A minibinder against ferredoxin:thioredoxin reductase

The target was ferredoxin:thioredoxin reductase from Alkalispirochaeta, possibly a single domain of it. Its site combined a helical face with neighboring loops, and the binder was an 81-residue helical miniprotein. All structures and binding outcomes here were computed, not measured.

Target sequence: MKKRSLEETRRFIEQAARHYGWVPVQDQEFHDQIARGLTENVNRYGYYLCPCRDGEGLRQEDRDIICPCRYAAPDIDDHGQCFCGLFLSPGKAREGSPVSQIPERRPQNY

Starting binder sequence: GEKEKVKKEYPHRVDILRKAAKDPERLKIIREIYKALEKKDVKRVRELFQSDQILKLAIPLVKHAPLDIVREIVKEVLEAN

The two are predicted to dock like this:
């Protein structure tokens, strides 16, 4: 079994943030908690399943919540952060305000 | 037993609970989670985990472990604090 490291996950987070113009959350302990959850998920499922949601563990069913999730961009536009709080808008990052709970944008499955 | 299997399978999620319990406000939520687990109120348990930016990282425990095992894990976290 080939395991992905926490460092590989940190690089993934930086690359995704750079690609989309977002800033990774600056609270290092919180960042680390999310990164560890992502690392666990990629090693368990083969993809970076969102660590803050109940995935099915099947890539096709989980496609919308593979990090960065489908909902991250509109949530960052509306709230300055994605649902997990991993990615921030540049404006929220400059303000230094802490991440908070935001509404779930993912359509519900019964 | 089953509790030890869950702890080995989801060590990070259990650790999230332990660290969260050190925050007085999150400890209050964890106590409410325990009460909901005693009542077997799965919907309320999920709502309480999802109500907090840190505690929602532990939500896979609720999906993947028997509810009475989750209760025992939460009980251990509370007793350590």
């Amino acid at each position: 079994m080939k395991k992905r490291s926490l460092e590989e996950t940190r690089r993934f987070i930086e690359q995704a943030a750079r690609h989309y113009g977002w800033v990774p959350v600056q609270d290092q302990e919180f960042h680390d908690q999310i990164a560890r959850g992502l690392t666990e998920n990629v090693n368990r499922y083969g993809y970076y399943l969102c660590p803050c949601r109940d995935g099915e563990g099947l890539r096709q069913e989980d496609r919308d919540i593979i990090c960065p999730c489908r909902y991250a961009a509109p949530d960052i536009d509306d709230h300055g952060q994605c649902f997990c709080g991993l990615f921030l808008s540049p404006g929220k990052a400059r303000e230094g305000s802490p991440v908070s709970q935001i509404p779930e944008r993912r359509p519900q499955n019964y | 037993g089953e509790k030890e299997k869950v702890k080995k399978e989801y060590p990070h999620r259990v650790d999230i609970l332990r660290k969260a319990a050190k925050d007085p406000e999150r400890l209050k939520i964890i106590r409410e989670i325990y009460k909901a687990l005693e009542k077997k109120d799965v919907k309320r348990v999920r709502e309480l985990f999802q109500s907090d930016q840190i505690l929602k990282l532990a939500i896979p425990l609720v999906k993947h472990a028997p509810l009475d095992i989750v209760r025992e894990i939460v009980k251990e976290v509370l007793e350590a604090n």

At the outset, binder H12, R13, I54 and L57 met the helical face, which included target F30, Q33, I34 and E40. Binder Q53 and K56 reached the loop around target F83, while binder R46 and K63 lay against target D54. Each candidate was made by swapping residues in the incumbent, the best design so far. Below, residues belong to the binder unless marked as the target's.

With R13K/K56P in place, predicted binding was weaker than for the starting design. R13 had formed a salt bridge with target E40, and K56 had hydrogen-bonded to target Q101 and the backbone of target F83. The candidate could not be placed reliably. Proline may have distorted helix 5, though neither swap was tested alone.

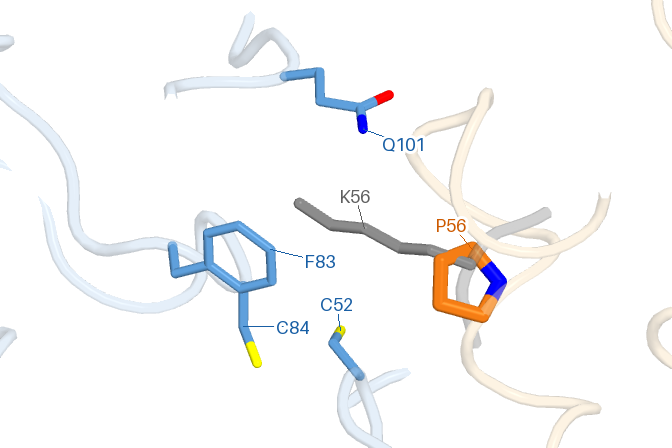
K56P beside target C52, F83, C84 and Q101, with the old side chain gray, the new one orange and target residues blue. Only one of the repeated predictions is pictured each time, with dashes for its possible hydrogen bonds; the discussion ignores those that don't recur across predictions.

The status of Y10L/I59F was predicted affinity retained, and the incumbent stayed. Leucine only grazed target R44, where the loop tyrosine had packed, and F59 kept target D54 but left target R53. New packing between H64 and target R44 may have helped offset the losses.

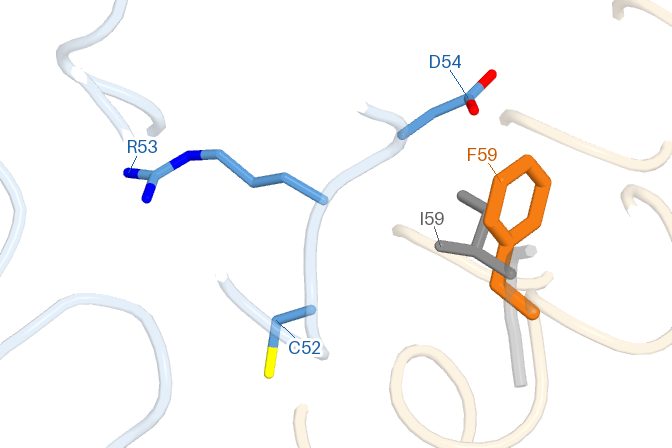
I59F beside target C52, R53 and D54.

The Q50N/Q53F/K56R mutant looked like an improvement in the predictions and became the incumbent. Loop residue 53 gave up hydrogen bonds to the backbone of target F83 and C84 and laid its new ring against target F30, V99 and S100, plausibly suiting that largely nonpolar patch. N50 and R56 kept their predecessors' hydrogen bonds. No single swap could be credited.

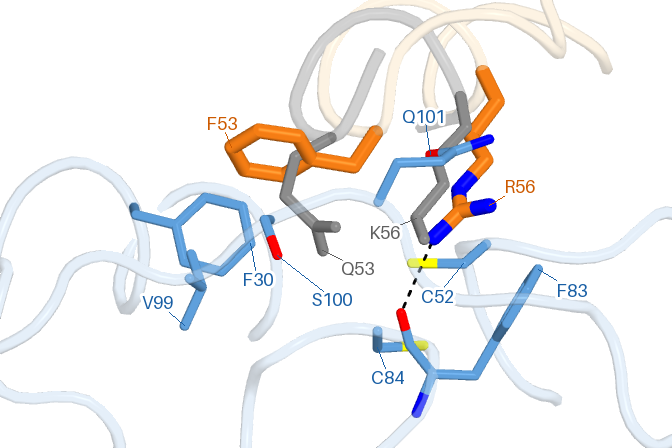
Q53F/K56R among target F30, F83, V99 and Q101.

With H12D/R56P in place, modelled binding was weaker than the incumbent's. H12, in helix 2, had rested on target Q33 and R36 and bonded to the target backbone. No dependable pose emerged. Proline could not supply arginine's hydrogen bonds, although losing the histidine ring may also have mattered.

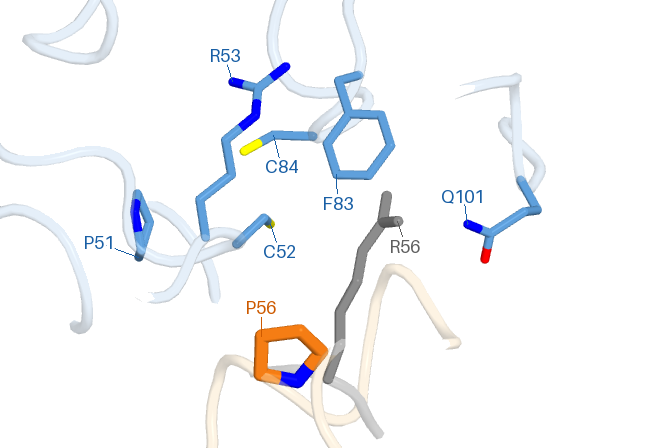
R56P near target C52, F83 and Q101.

For R13N/L57I, predicted affinity was diminished, and the binding geometry was uncertain. Asparagine removed the charge that had paired with target E40. Isoleucine, branched nearer the backbone, may have fitted poorly where L57 had nestled against target I34, P51 and C52.

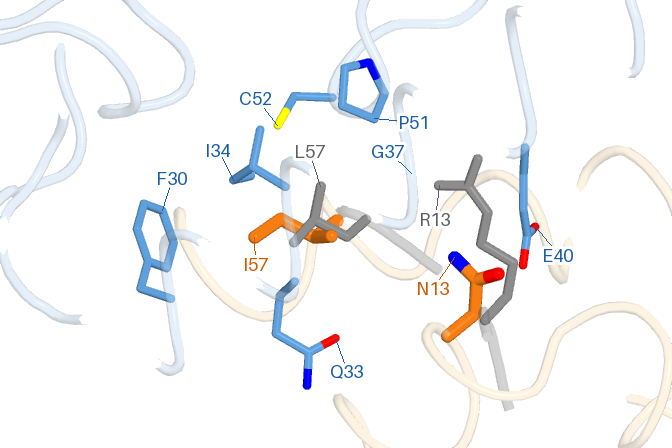
R13N/L57I with target I34, E40, P51 and C52.

The F53Q/R56K mutant looked like a step backward in the predictions. Q53 regained its bonds to the target backbone but lacked the ring's packing on target V99 and S100, while K56 still bonded to target F83 and Q101. This double reversion suggested that F53, R56 or both had contributed to the earlier gain.

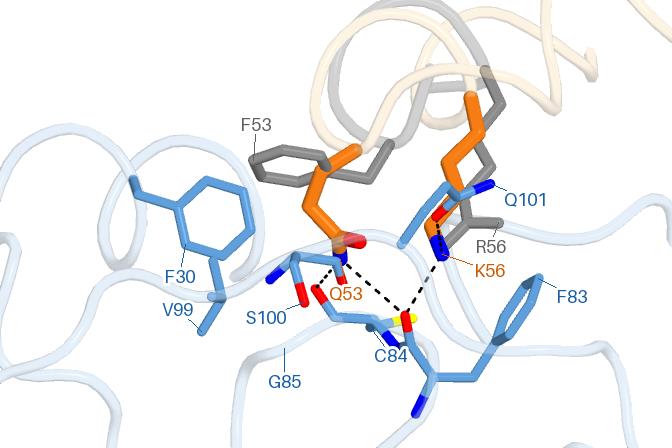
F53Q/R56K among target F30, F83, C84, V99 and Q101.

With R46K/L57I in place, binding was predicted to be weaker. R46, in helix 4, had formed a salt bridge with target D54, but the new contacts could not be established. Both candidates carrying L57I had lost ground, which cast suspicion on isoleucine without isolating it.

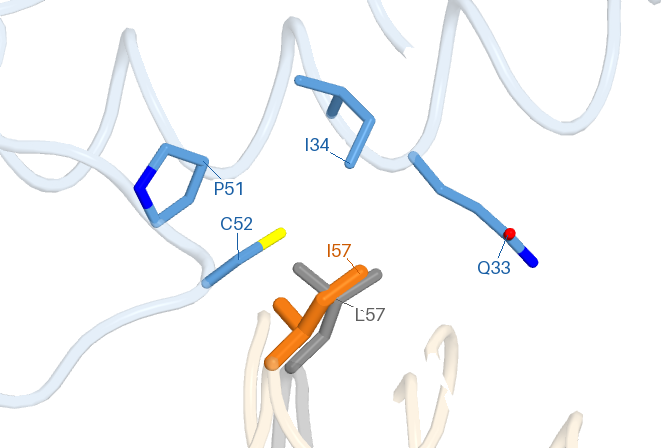
L57I beside target Q33, I34, P51 and C52.

For R13Y, computed affinity was greatly improved, and the swap was carried forward. This helix 2 position lost its salt bridge to target E40 and its hydrogen bond to target N41, keeping only packing against target E40. Nearby, I16 and K19 gained contact with target Q33 and E29, and Y10 hydrogen-bonded to target R44. The ring may have seated the helix better, outweighing a charge pair.

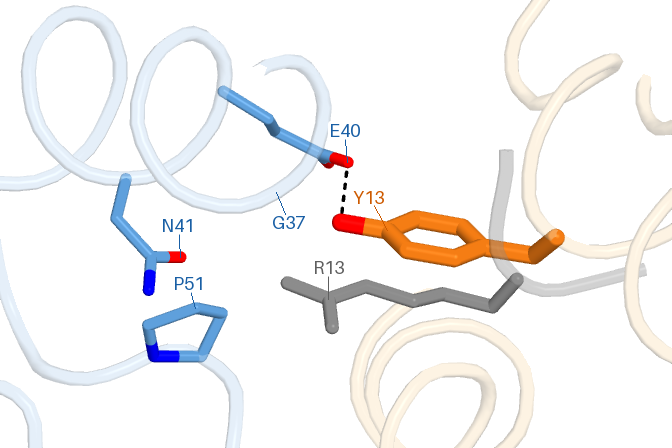
R13Y with target G37, E40, N41 and P51.

The K63Y mutant looked like a large step backward in the modelling. In helix 5, lysine had paired with target D54 and bonded to the backbone of target G55. Tyrosine still touched and hydrogen-bonded to that aspartate, but offered no positive charge, a likely cost. H64 also lost its bond to target Y45.

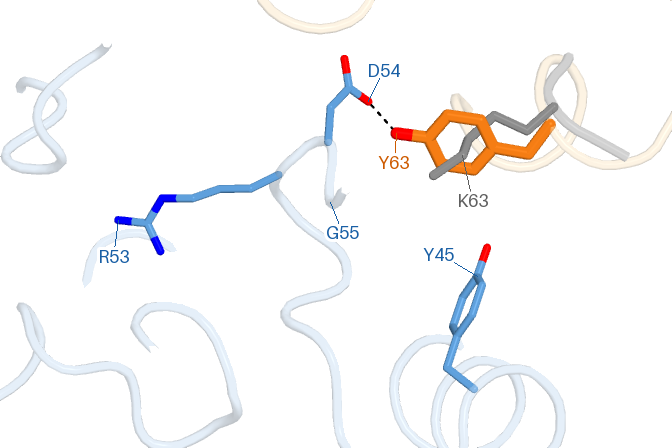
K63Y beside target Y45, D54 and G55.

With R46Y/R56H/H64L in place, predicted binding was far weaker, with no trustworthy pose. The swaps removed a charged partner of target D54, shortened the side chain reaching target F83 and Q101, and ruled out H64's side-chain bonds to target R44 and Y45. Any of these could have contributed.

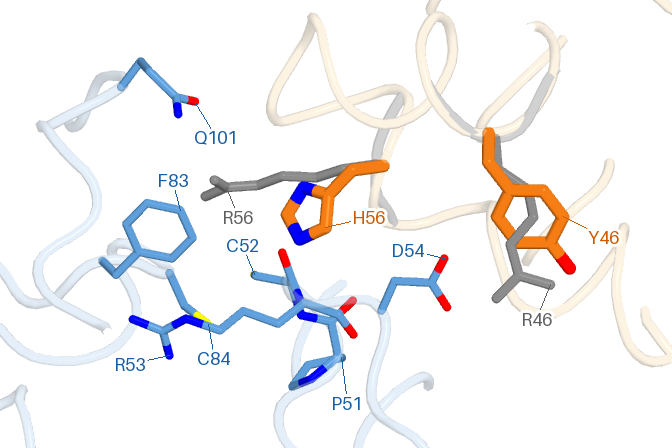
R46Y/R56H laid onto the earlier design's pose, near target C52, D54, F83 and Q101.

The status of R46Y/D52A/F53Q was predicted affinity sharply diminished. D52 had only brushed target Q101, so losing the charge at 46 or the broad packing of F53 seemed a likelier cause. Without a reliable model of the complex, that remained an inference.

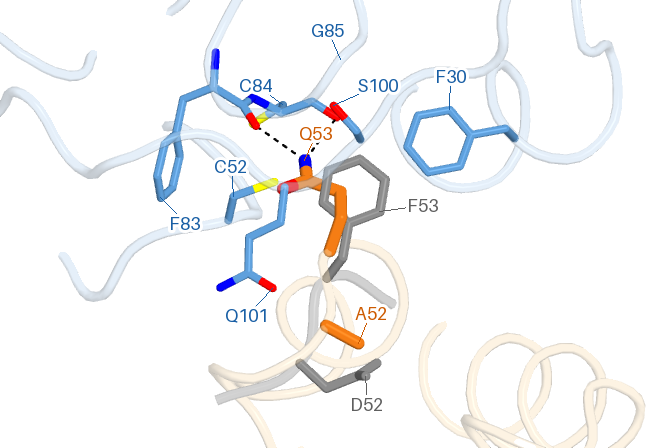
D52A/F53Q near target F30, C84, S100 and Q101.

The R56I/L57F/K63L mutant looked like a major predicted setback and could not be positioned with confidence. Two positive, hydrogen-bonding side chains on helix 5 became nonpolar, and phenylalanine may have crowded the space beside target I34 and P51.

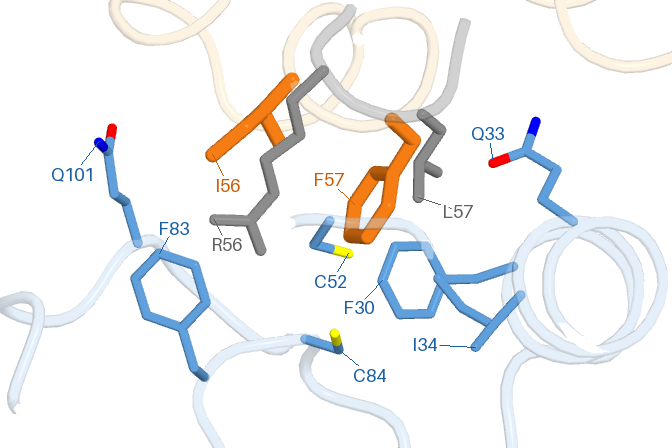
R56I/L57F among target I34, C52, F83 and Q101.

With R46K/I54L in place, computed binding was far weaker. K46 preserved the salt bridge to target D54, but L54 scarcely reached target F30, on which isoleucine had packed. Neighboring F53 also lost contact with target C84 and Q101, pointing to looser packing around the start of helix 5.

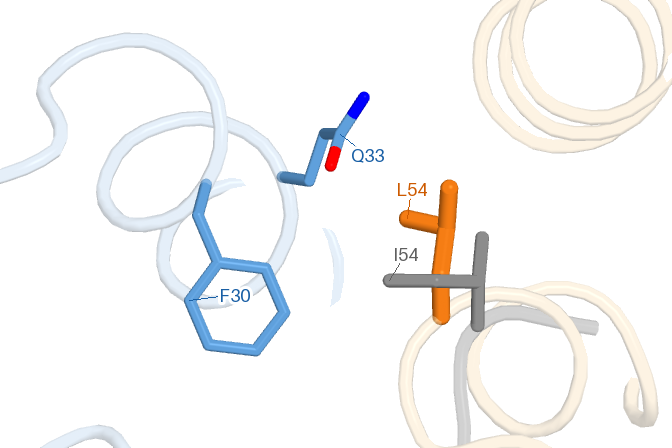
I54L beside target F30 and Q33.

For F53Y/I54F, predicted affinity was greatly diminished. Both rings still lay against target F30, and F54 added target Q33, yet Y10 and H64 lost their hydrogen bonds around target R44 and Y45. The extra bulk may have shifted the binder at the expense of distant contacts.

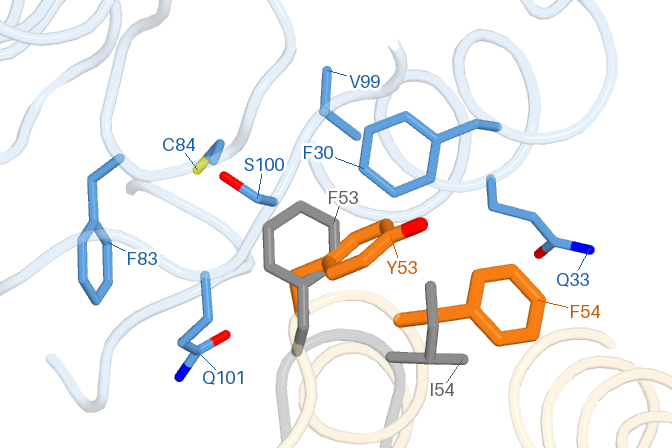
F53Y/I54F with target F30, Q33, V99 and Q101.

The R46K/N50Q mutant looked like an improvement in the modelling and became the incumbent. The restored glutamine, one carbon longer than asparagine, reached from helix 4 to bond with the backbone of target C52. K46 only skimmed target D54 here, while K63 gained packing on it. The new bond was a plausible benefit, but the swaps came together.

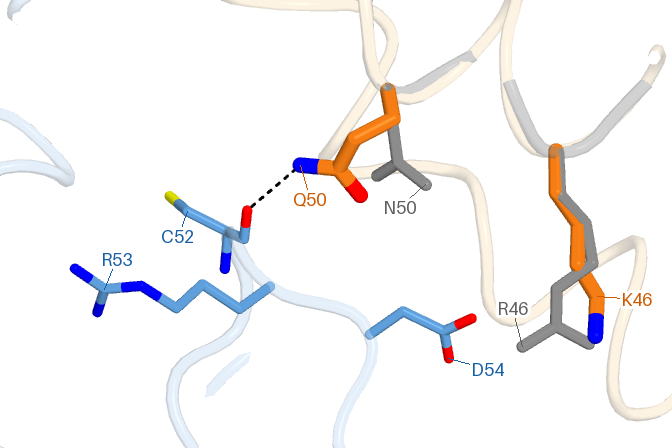
R46K/N50Q beside target C52, R53 and D54.

With V45A/F53L in place, predicted binding was stronger, and both swaps were kept. L53 held the packing on target F30, V99, S100 and Q101, while H12 and L57 gained contact with target Q33. A smaller nonpolar residue may have allowed closer seating. Position 45 had no lasting target contact before or after, though an indirect effect was possible.

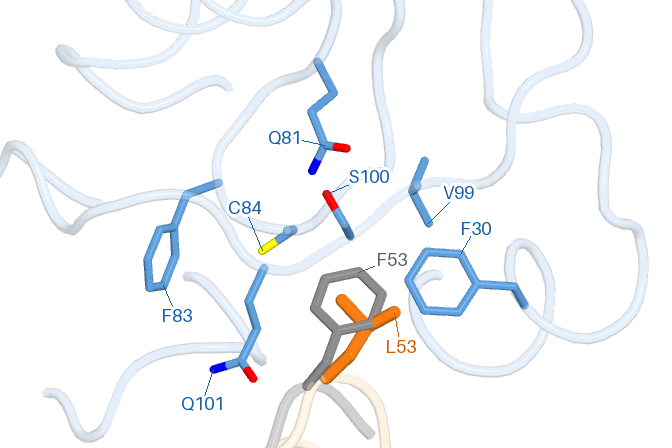
F53L among target F30, V99, S100 and Q101.

For R56K, computed affinity was sharply diminished. Lysine kept arginine's contacts and added packing on target F83 and a bond to target Q101, so its own contacts did not explain the result. Elsewhere, Q50 and K63 lost bonds to the target backbone and L57 left target P51, suggesting that arginine supported the wider fit.

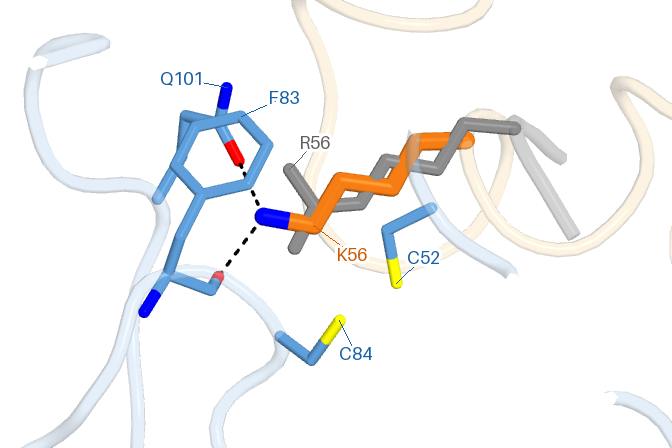
R56K beside target C52, F83, C84 and Q101.

The Y10E/Q50N mutant looked like a large step backward in the predictions. Y10 had only lightly touched target R44, and glutamate found no steady partner. N50 bonded through its own backbone to target Q101 but lost the bond to target C52, consistent with glutamine's reach being useful in this setting.

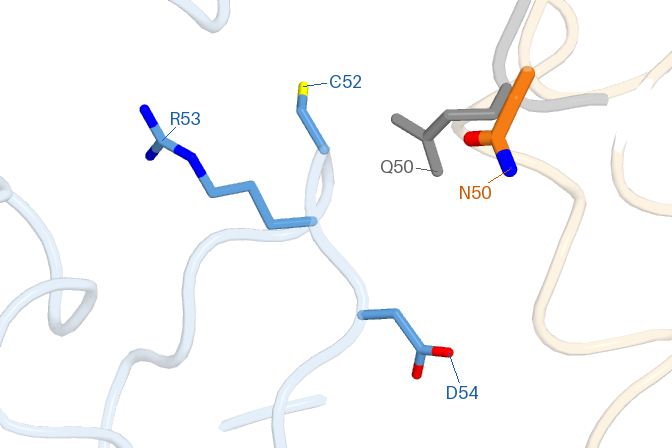
Q50N near target C52, R53 and D54.

The best design overall carried R13Y/V45A/R46K/Q53L/K56R, with position 50 back at glutamine. It was predicted to bind far better than the start, and its interface was modelled with confidence.

Final binder sequence: GEKEKVKKEYPHYVDILRKAAKDPERLKIIREIYKALEKKDVKRAKELFQSDLILRLAIPLVKHAPLDIVREIVKEVLEAN

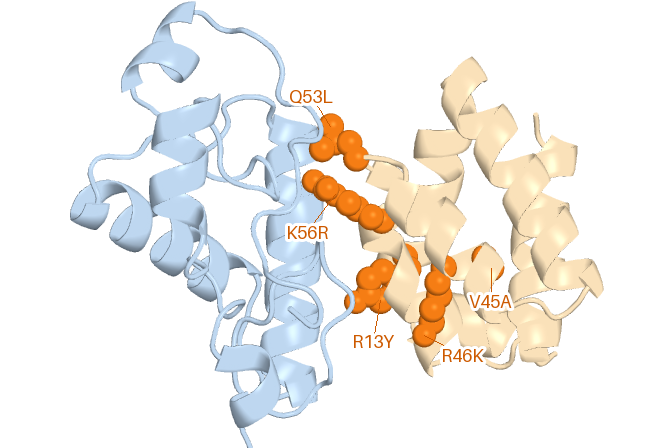
The final complex, with the target pale blue, the binder pale orange and side chains that differ from the start as orange spheres.

The predictions favored a nonpolar center of closely matched shapes: L53 against target F30 and V99, I54 on target F30, and L57 by target Q33, I34 and P51. Along the helical face, they favored tyrosine at 13 against target E40, with H12 retained beside target Q33. At the loops, they favored long hydrogen-bond donors, Q50 and R56, for the backbone of target C52 and F83, and positive charges at 46 and 63, both paired with target D54 in the final model.

The clearest swaps to avoid were K63Y and R56K, each predicted to be very costly alone. Proline at 56, tyrosine at 46, a return to glutamine at 53, and reshaped side chains at 54 or 57 were also disfavored, although only in combination with other swaps.